The target is antibiotic biosynthesis monooxygenase from Neokomagataea.

Target sequence: MSHAVHVVAIIRVTPERAPELEAELARCLRDTRKEEGSVSYQISKDLEDIGRFTAVEEWASQAAFEAHLKAPHFQALAALSEKLEAKLDIMQLQPLDPAA

Starting binder: MLSREEAFARELRAASGPDLMYLSFIANRARSVRIRGDVIDVLLSSGRVARAYLDADGRARLDWPAFEPGSPSAERLARALLRAYRRVLERYR

Backbone model:
Amino acid sequence: MSHAVHVVAIIRVTPERAPELEAELARCLRDTRKEEGSVSYQISKDLEDIGRFTAVEEWASQAAFEAHLKAPHFQALAALSEKLEAKLDIMQLQPLDPAA
Amino acid sequence: MLSREEAFARELRAASGPDLMYLSFIANRARSVRIRGDVIDVLLSSGRVARAYLDADGRARLDWPAFEPGSPSAERLARALLRAYRRVLERYR
């Protein structure tokens, strides 16, 4: 049985590095939205911290998420993040059930 | 016959399941691995080293700039690395 995968990722760099990271995030956003298993994928800039970006993601299945993690556009972002000394915090989440 | 380090590198590249999210930041960029007891050093293609180890309380720790030290994500990546190594040891006993 396939279950949707929900992810939130927070990515922080110094303000000086933010323009370069944003450009790569925009490329990754465009390519990720083309993936068959991407249900929703949004990356947003923090309104108070220029160097902070948040990704909110839903994937149709674990297999779809795993394909994303192996994709060239994800790997390019990961490599740039290391180069820029980005700080990452990544969470897999289960949405609360409102009927509980 | 693969060395422990070569077997570990292959394990990282073959990762799947819950650990893949964390291992994906290292696996394709690992140039070499050194393992001493419970300490794993991954030399990355950038020249930087990601170190995973168990602290005195048995908690998994990660020393690598791409994750905030002491954060839950850093701990999860460190645990993923240590689990991958344990699987290699169990396979090649």
């Amino acid at each position: 049985m396939s279950h949707a995968v929900h992810v939130v990722a927070i990515i922080r760099v110094t303000p000086e590095r933010a323009p370069e990271l944003e450009a790569e995030l925009a490329r990754c956003l465009r390519d990720t939205r083309k993936e068959e298993g991407s249900v929703s994928y949004q990356i947003s800039k923090d309104l108070e911290d220029i160097g902070r970006f948040t990704a909110v993601e839903e994937w149709a299945s674990q297999a779809a998420f795993e394909a994303h993690l192996k994709a060239p556009h994800f790997q390019a972002l990961a490599a740039l993040s290391e180069k820029l000394e980005a700080k990452l915090d990544i969470m897999q989440l289960q949405p609360l059930d409102p009927a509980a | 016959m693969l060395s422990r380090e070569e077997a570990f590198a292959r394990e990282l590249r073959a990762a799947s399941g819950p650990d893949l999210m964390y291992l994906s930041f290292i696996a394709n960029r690992a140039r070499s691995v050194r393992i001493r007891g419970d300490v794993i050093d991954v030399l990355l293609s950038s020249g930087r080293v990601a170190r995973a180890y168990l602290d005195a309380d048995g908690r998994a720790r990660l020393d690598w700039p791409a994750f905030e030290p002491g954060s839950p994500s850093a701990e999860r990546l460190a645990r993923a690395l240590l689990r991958a190594y344990r699987r290699v040891l169990e396979r090649y006993r």

All the structures and outcomes here come from computer predictions of the interface, and none has been measured.

The first mutant changes the binder's P to R at position 65 and R to H at position 76, and is predicted to bind far worse than the starting design. Originally, P65 sits in a loop and hydrogen bonds through its backbone to the target's K87, while R76, in helix 3, only grazes the target's I90. The mutant cannot be placed reliably on the target, so its contacts offer no explanation. The starting design remains the current lead.

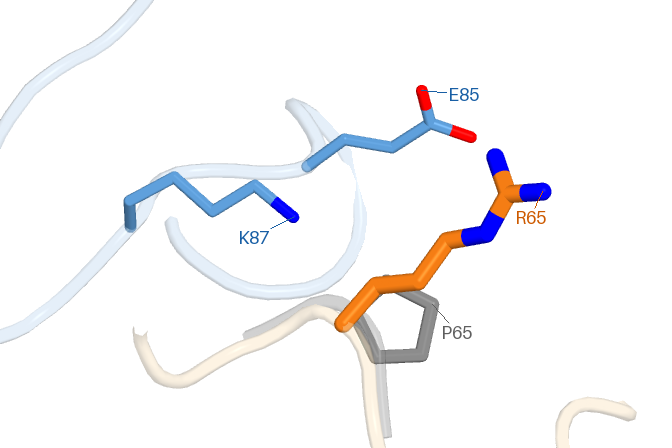
P to R at binder position 65 beside the target's E85 and K87, with the old side chain in gray, the new one in orange and target residues in blue. Only one of the repeated predictions is pictured each time, with dashes for its possible hydrogen bonds; some don't hold up in repeat predictions, and the text doesn't count them.

Next come F to T at position 25 and E to R at position 68. Predicted affinity falls sharply. In the current lead, F25 reaches from helix 2 into a hydrophobic patch formed by the target's F74, A78, L88 and I90, and the loop residue E68 makes a salt bridge with the target's R12. Threonine is probably too small and polar to cover that patch, and arginine would set one positive charge against another. Either could hurt, but the modelled complex is too uncertain to tell.

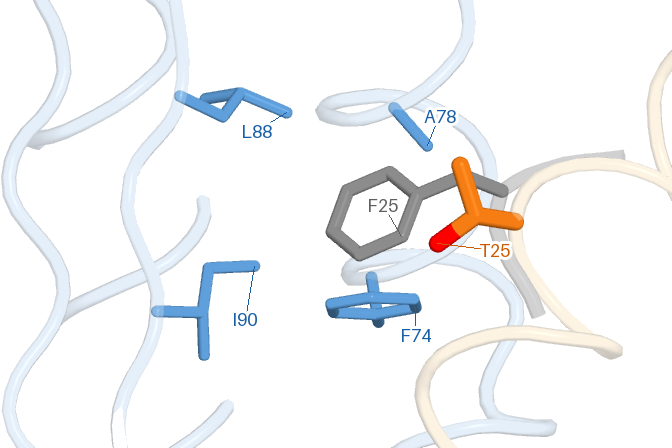
F to T at position 25, laid onto the earlier design's pose, with the target's F74, A78, L88 and I90.

Changing M to L at position 21 and F to S at position 67 gives a large predicted loss. The binder's M21, in helix 2, lies against the target's V7, F65, I90 and Q92, and its loop residue F67 covers the target's L88 and I90. No dependable arrangement emerges for the mutant. Leucine stays hydrophobic whereas serine gives up a whole aromatic ring, but the two effects are not separated here.

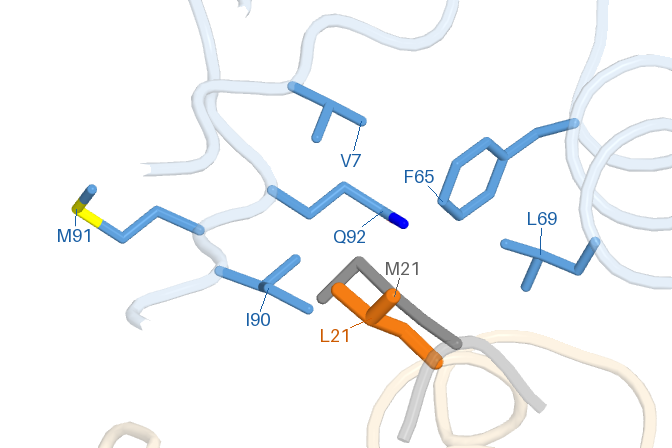
M to L at position 21, with the target's V7, F65, L69, I90, M91 and Q92.

A mutant with G to N at position 17, S to R at position 24 and R to Y at position 48 is expected to be a much weaker binder. Beforehand, the binder's G17 backbone bonds to the target's E66, S24 nestles against the target's L69 and F74, and R48 pairs with the target's E85. Arginine may crowd the space serine occupied, and tyrosine cannot keep a salt bridge, though the mutant's placement is too doubtful to confirm either idea.

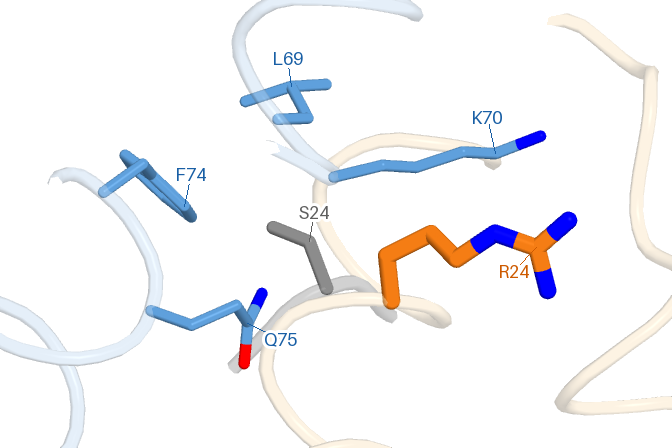
S to R at position 24, laid onto the earlier design's pose, with the target's L69, K70, F74 and Q75.

With S to N at position 16 and A to N at position 66, predicted affinity rises substantially. Both are loop positions, and residue 16 just brushes the target's E66 before and after. The binder's A66 had only a backbone-to-backbone hydrogen bond with the target's L88. N66 keeps it, rests against the target's E82 and adds hydrogen bonds to the target backbone at S81, E82 and A86. The binder's E68 also gains a backbone bond to L88.

Asparagine's short amide suits the end of a target helix, where backbone groups often lack partners. That makes position 66 the likelier source of the gain, although it is not tested alone. Both mutations are carried forward in the new current lead.

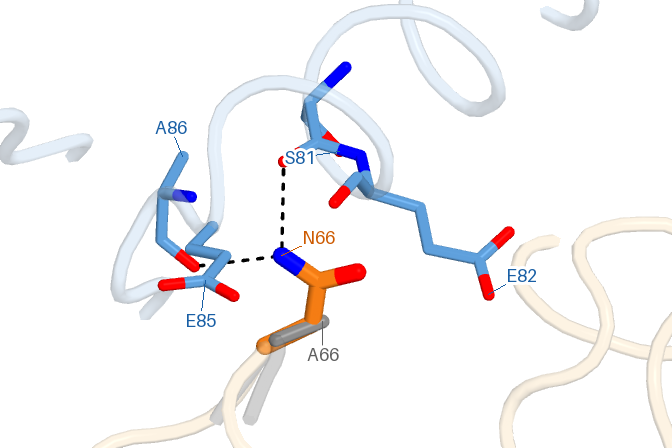
A to N at position 66, with the target's S81, E82, E85 and A86.

The next mutant adds L to A at position 20, N to A at position 28 and P to K at position 65, and is predicted to bind more tightly. The contacts do not show why. In the binder, A20 largely gives up leucine's contact with the target's E66 and L69, residue 28 stays at the fringe of the target's Q75, and K65 retains proline's backbone bond to the target's K87. All three mutations join the current lead.

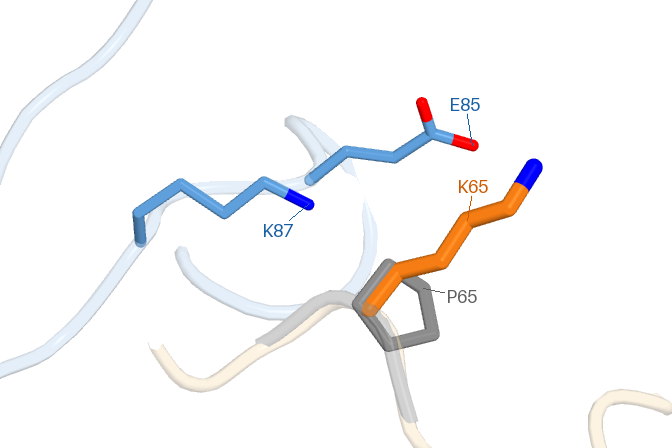
P to K at position 65, with the target's E85 and K87.

Combining M to P at position 21, L to K at position 44 and E to D at position 68 brings a large predicted loss. Proline picks up the target's V5 but loses methionine's reach to V7, I90 and M91. On binder strand 2, K44 turns a simple contact with the target's E82 into a salt bridge. The shorter D68 still pairs with the target's R12 but lets go of K87 and L88. The binder's G17 also loses its hydrogen bonds, and its Y22 switches from the target's I90 backbone to that of Q92. The new salt bridge apparently cannot offset this rearrangement.

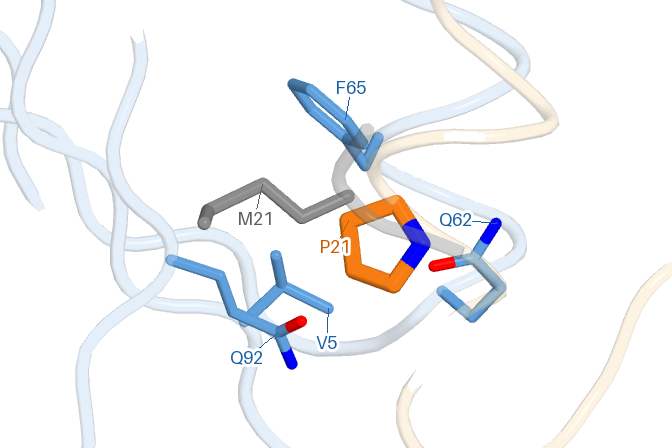
M to P at position 21, with the old binder laid onto the new pose beside the target's V5, Q62, F65 and Q92.

When M to P at position 21 and E to D at position 68 come with W to S at position 64 instead, predicted affinity is about unchanged. P21 meets the target's F65, L69 and Q92, D68 holds only its salt bridge, and S64 loses tryptophan's contact with the target's E82. The binder's P18 now bonds to the target's Q92 and its Y22 leans on I90, perhaps compensating as its F25 slips away from the target's F74 and I90. The current lead is kept.

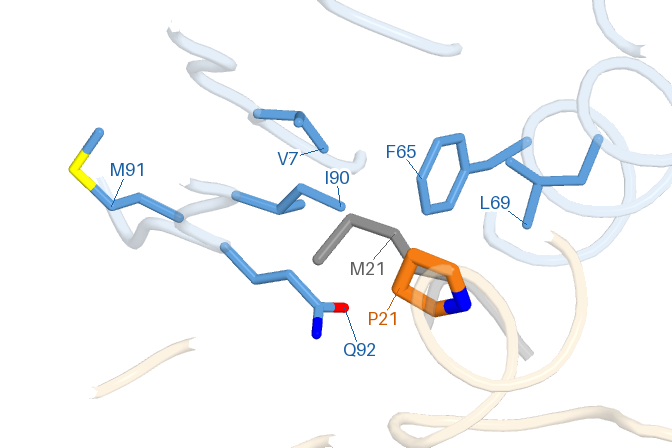
M to P at position 21, with the target's V7, F65, L69, I90, M91 and Q92.

Another mutant joins M to P at position 21 and E to D at position 68 with R to H at position 48. It is predicted to bind worse. P21 and D68 make the same contacts as in the previous mutant, but H48, on strand 3, touches the target's E82 in place of arginine's salt bridge with E85. Histidine is shorter and mostly uncharged, so the comparison suggests that this bridge is useful, although position 64 also differs between the two mutants.

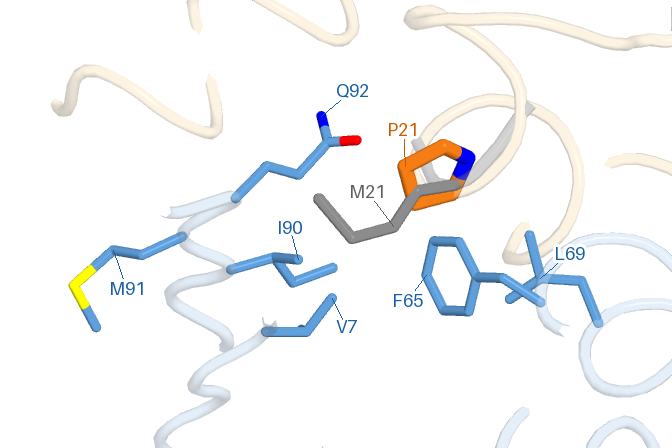
M to P at position 21, shown among the target's V7, F65, L69, I90, M91 and Q92.

Swapping S to F at position 24 and S to H at position 46 makes predicted affinity fall steeply. F24 extends to the target's A78 but lacks serine's backbone bond to Q75. H46 gives up a hydrogen bond to the target's E82 and finds no lasting replacement. The binder's W64 and N66 also stop pressing against E82, and its F25 leaves the target's I90. Bulky residues at these small sites may be pushing their neighbours out of place.

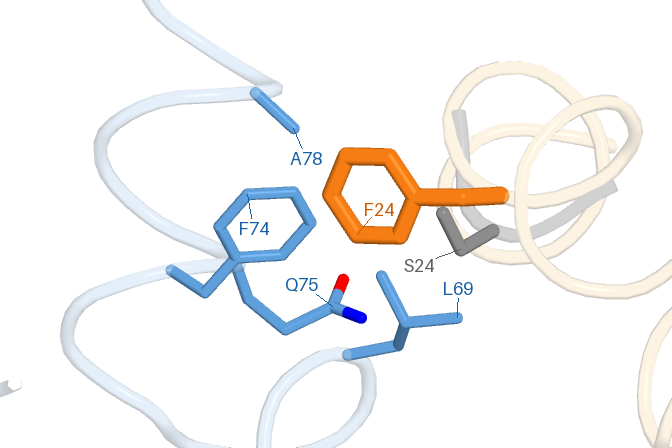
S to F at position 24, with the target's L69, F74, Q75 and A78.

M to A at position 21, together with W to Y at position 64, is predicted to bind about as well as the current lead. Alanine reaches only the target's F65 and Q92, while tyrosine replaces tryptophan's packing with a hydrogen bond to the target's E82. The binder's E68 loses its backbone bond, but its P18 and Y22 again pick up the target's Q92 and I90, which may cushion the loss of methionine. Neither mutation is adopted.

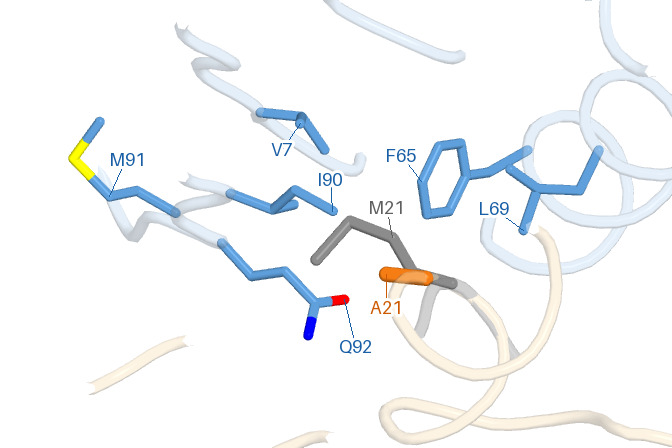
M to A at position 21, with the target's V7, F65, L69, I90, M91 and Q92.

The mutant with A to G at position 20, R to Y at position 29 and K to F at position 65 is expected to be a weaker binder. Y29 trades arginine's salt bridge with the target's E82 for contact with F74 and A78. G20 bonds to the target's Q62, and the new phenylalanine rests on the target's E85 while keeping the backbone bond to K87. The whole binder shifts, gaining hydrogen bonds at its S24 but losing those at G17 and Y22. One reading is that R29 helps hold it in register.

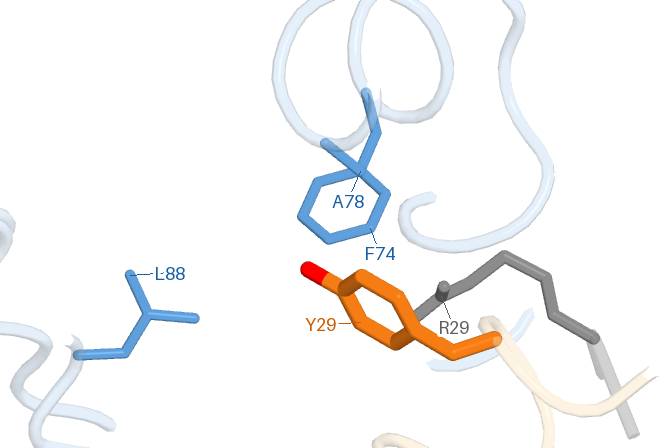
R to Y at position 29, with the old binder laid onto the new pose beside the target's F74, A78 and L88.

For R to M at position 13, L to Y at position 44 and S to N at position 73, the result is a large predicted loss. Binder residue 13 stays peripheral, and Y44 touches the target's E82 as leucine did. In helix 3, N73 keeps serine's bond to the target's I90 backbone but loses both the hydrogen bond and the packing with D89. The binder's M21, Y22 and F25 shed contacts too, despite a new salt bridge from R48 to the target's E82. Serine may simply fit better beside this strand, though the other mutations could contribute.

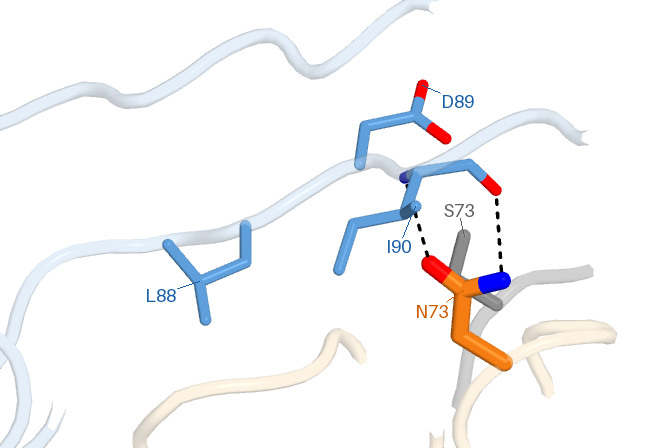
S to N at position 73, with the target's L88, D89 and I90.

With M to L at position 21 and L to F at position 44, the design is predicted to bind more weakly. Branched leucine gains the target's L69 but misses V7 and M91, which the longer methionine reaches. F44 hardly meets the target's E82, the binder's W64 and N66 no longer lie against it, and its E68 loses the backbone bond to the target's L88. The larger ring may be disturbing the cluster around E82.

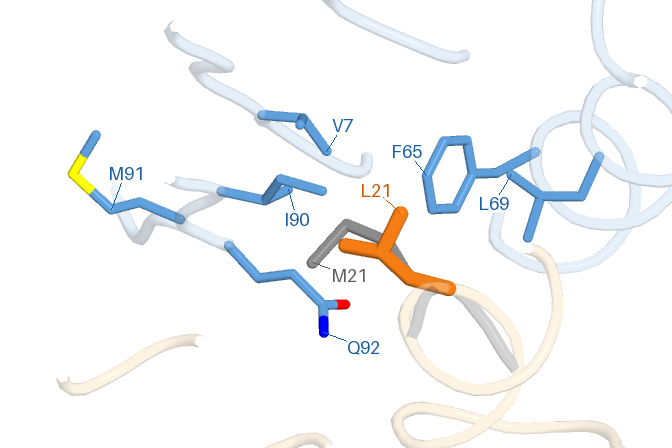
M to L at position 21, shown among the target's V7, F65, L69, I90, M91 and Q92.

Changing N to S at position 16, W to Y at position 64 and N to A at position 66 sends predicted affinity far down. Residue 16 remains marginal, and Y64 this time only skims the target's E82. A66 keeps its backbone bond to the target's L88 but loses asparagine's bonds to S81 and A86. Since tyrosine at 64 was tolerated in an earlier mutant, this strengthens the inference that the binder's N66 matters, although it has again changed alongside position 16.

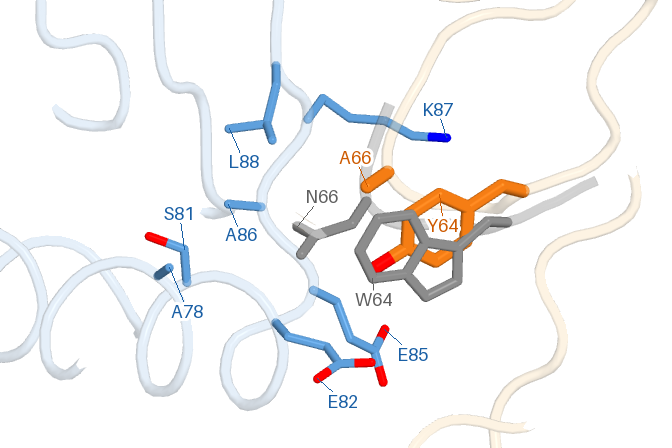
N to A at position 66 and W to Y at position 64, with the target's A78, S81, E82, E85, A86, K87 and L88.

A mutant carrying M to P at position 21 and S to T at position 46 is predicted to bind much worse. Proline again loses the target's V7, I90 and M91, and the binder's E68 loses its backbone bond to L88. T46 keeps serine's hydrogen bond to the target's E82 and adds some packing. These contacts do not explain so large a drop, given that proline at 21 also appeared in a mutant with no predicted change.

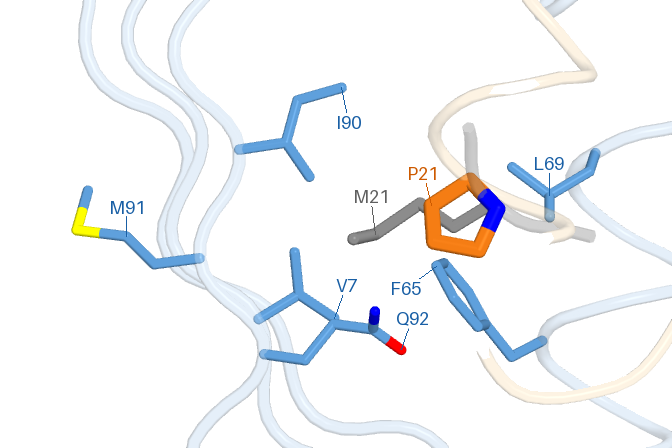
M to P at position 21, beside the target's V7, F65, L69, I90, M91 and Q92.

The best design overall is therefore the sixth mutant, which carries S to N at position 16, L to A at position 20, N to A at position 28, P to K at position 65 and A to N at position 66. It is predicted to bind far more tightly than the starting design, and its interface is modelled with confidence.

Final binder: MLSREEAFARELRAANGPDAMYLSFIAARARSVRIRGDVIDVLLSSGRVARAYLDADGRARLDWKNFEPGSPSAERLARALLRAYRRVLERYR

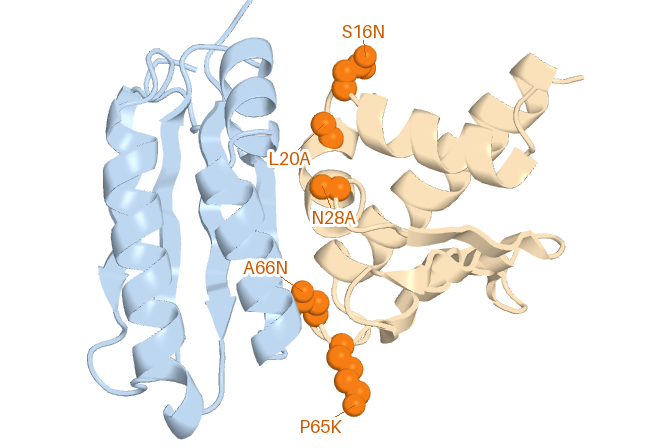
The whole final complex, with the target in pale blue, the binder in pale orange and the side chains that differ from the start as orange spheres.

Against this target, the predictions favor a binder that combines hydrophobic cover with hydrogen bonds to exposed backbone. The strongest hint is asparagine at binder position 66, bonding to the target's S81, A86 and L88. Nearby, the favored design has glutamate at 68 for the target's R12 and serine at 73 for its D89 and I90. Phenylalanines at binder positions 25 and 67 cover the hydrophobic surface around the target's L88. Methionine at 21 makes the broadest contact of the residues tried there, although alanine and proline can break even in some combinations.

The target's acidic E82 and E85 appear best served by arginines at binder positions 29 and 48, with serine at 46 and leucine at 44. The predictions argue against enlarging the binder's serines at 24, 46 and 73, replacing L44, removing those arginines, reversing the charge at 68 or trading the phenylalanines for small polar residues. Because every mutant carries several mutations, each of these preferences is an inference from combinations.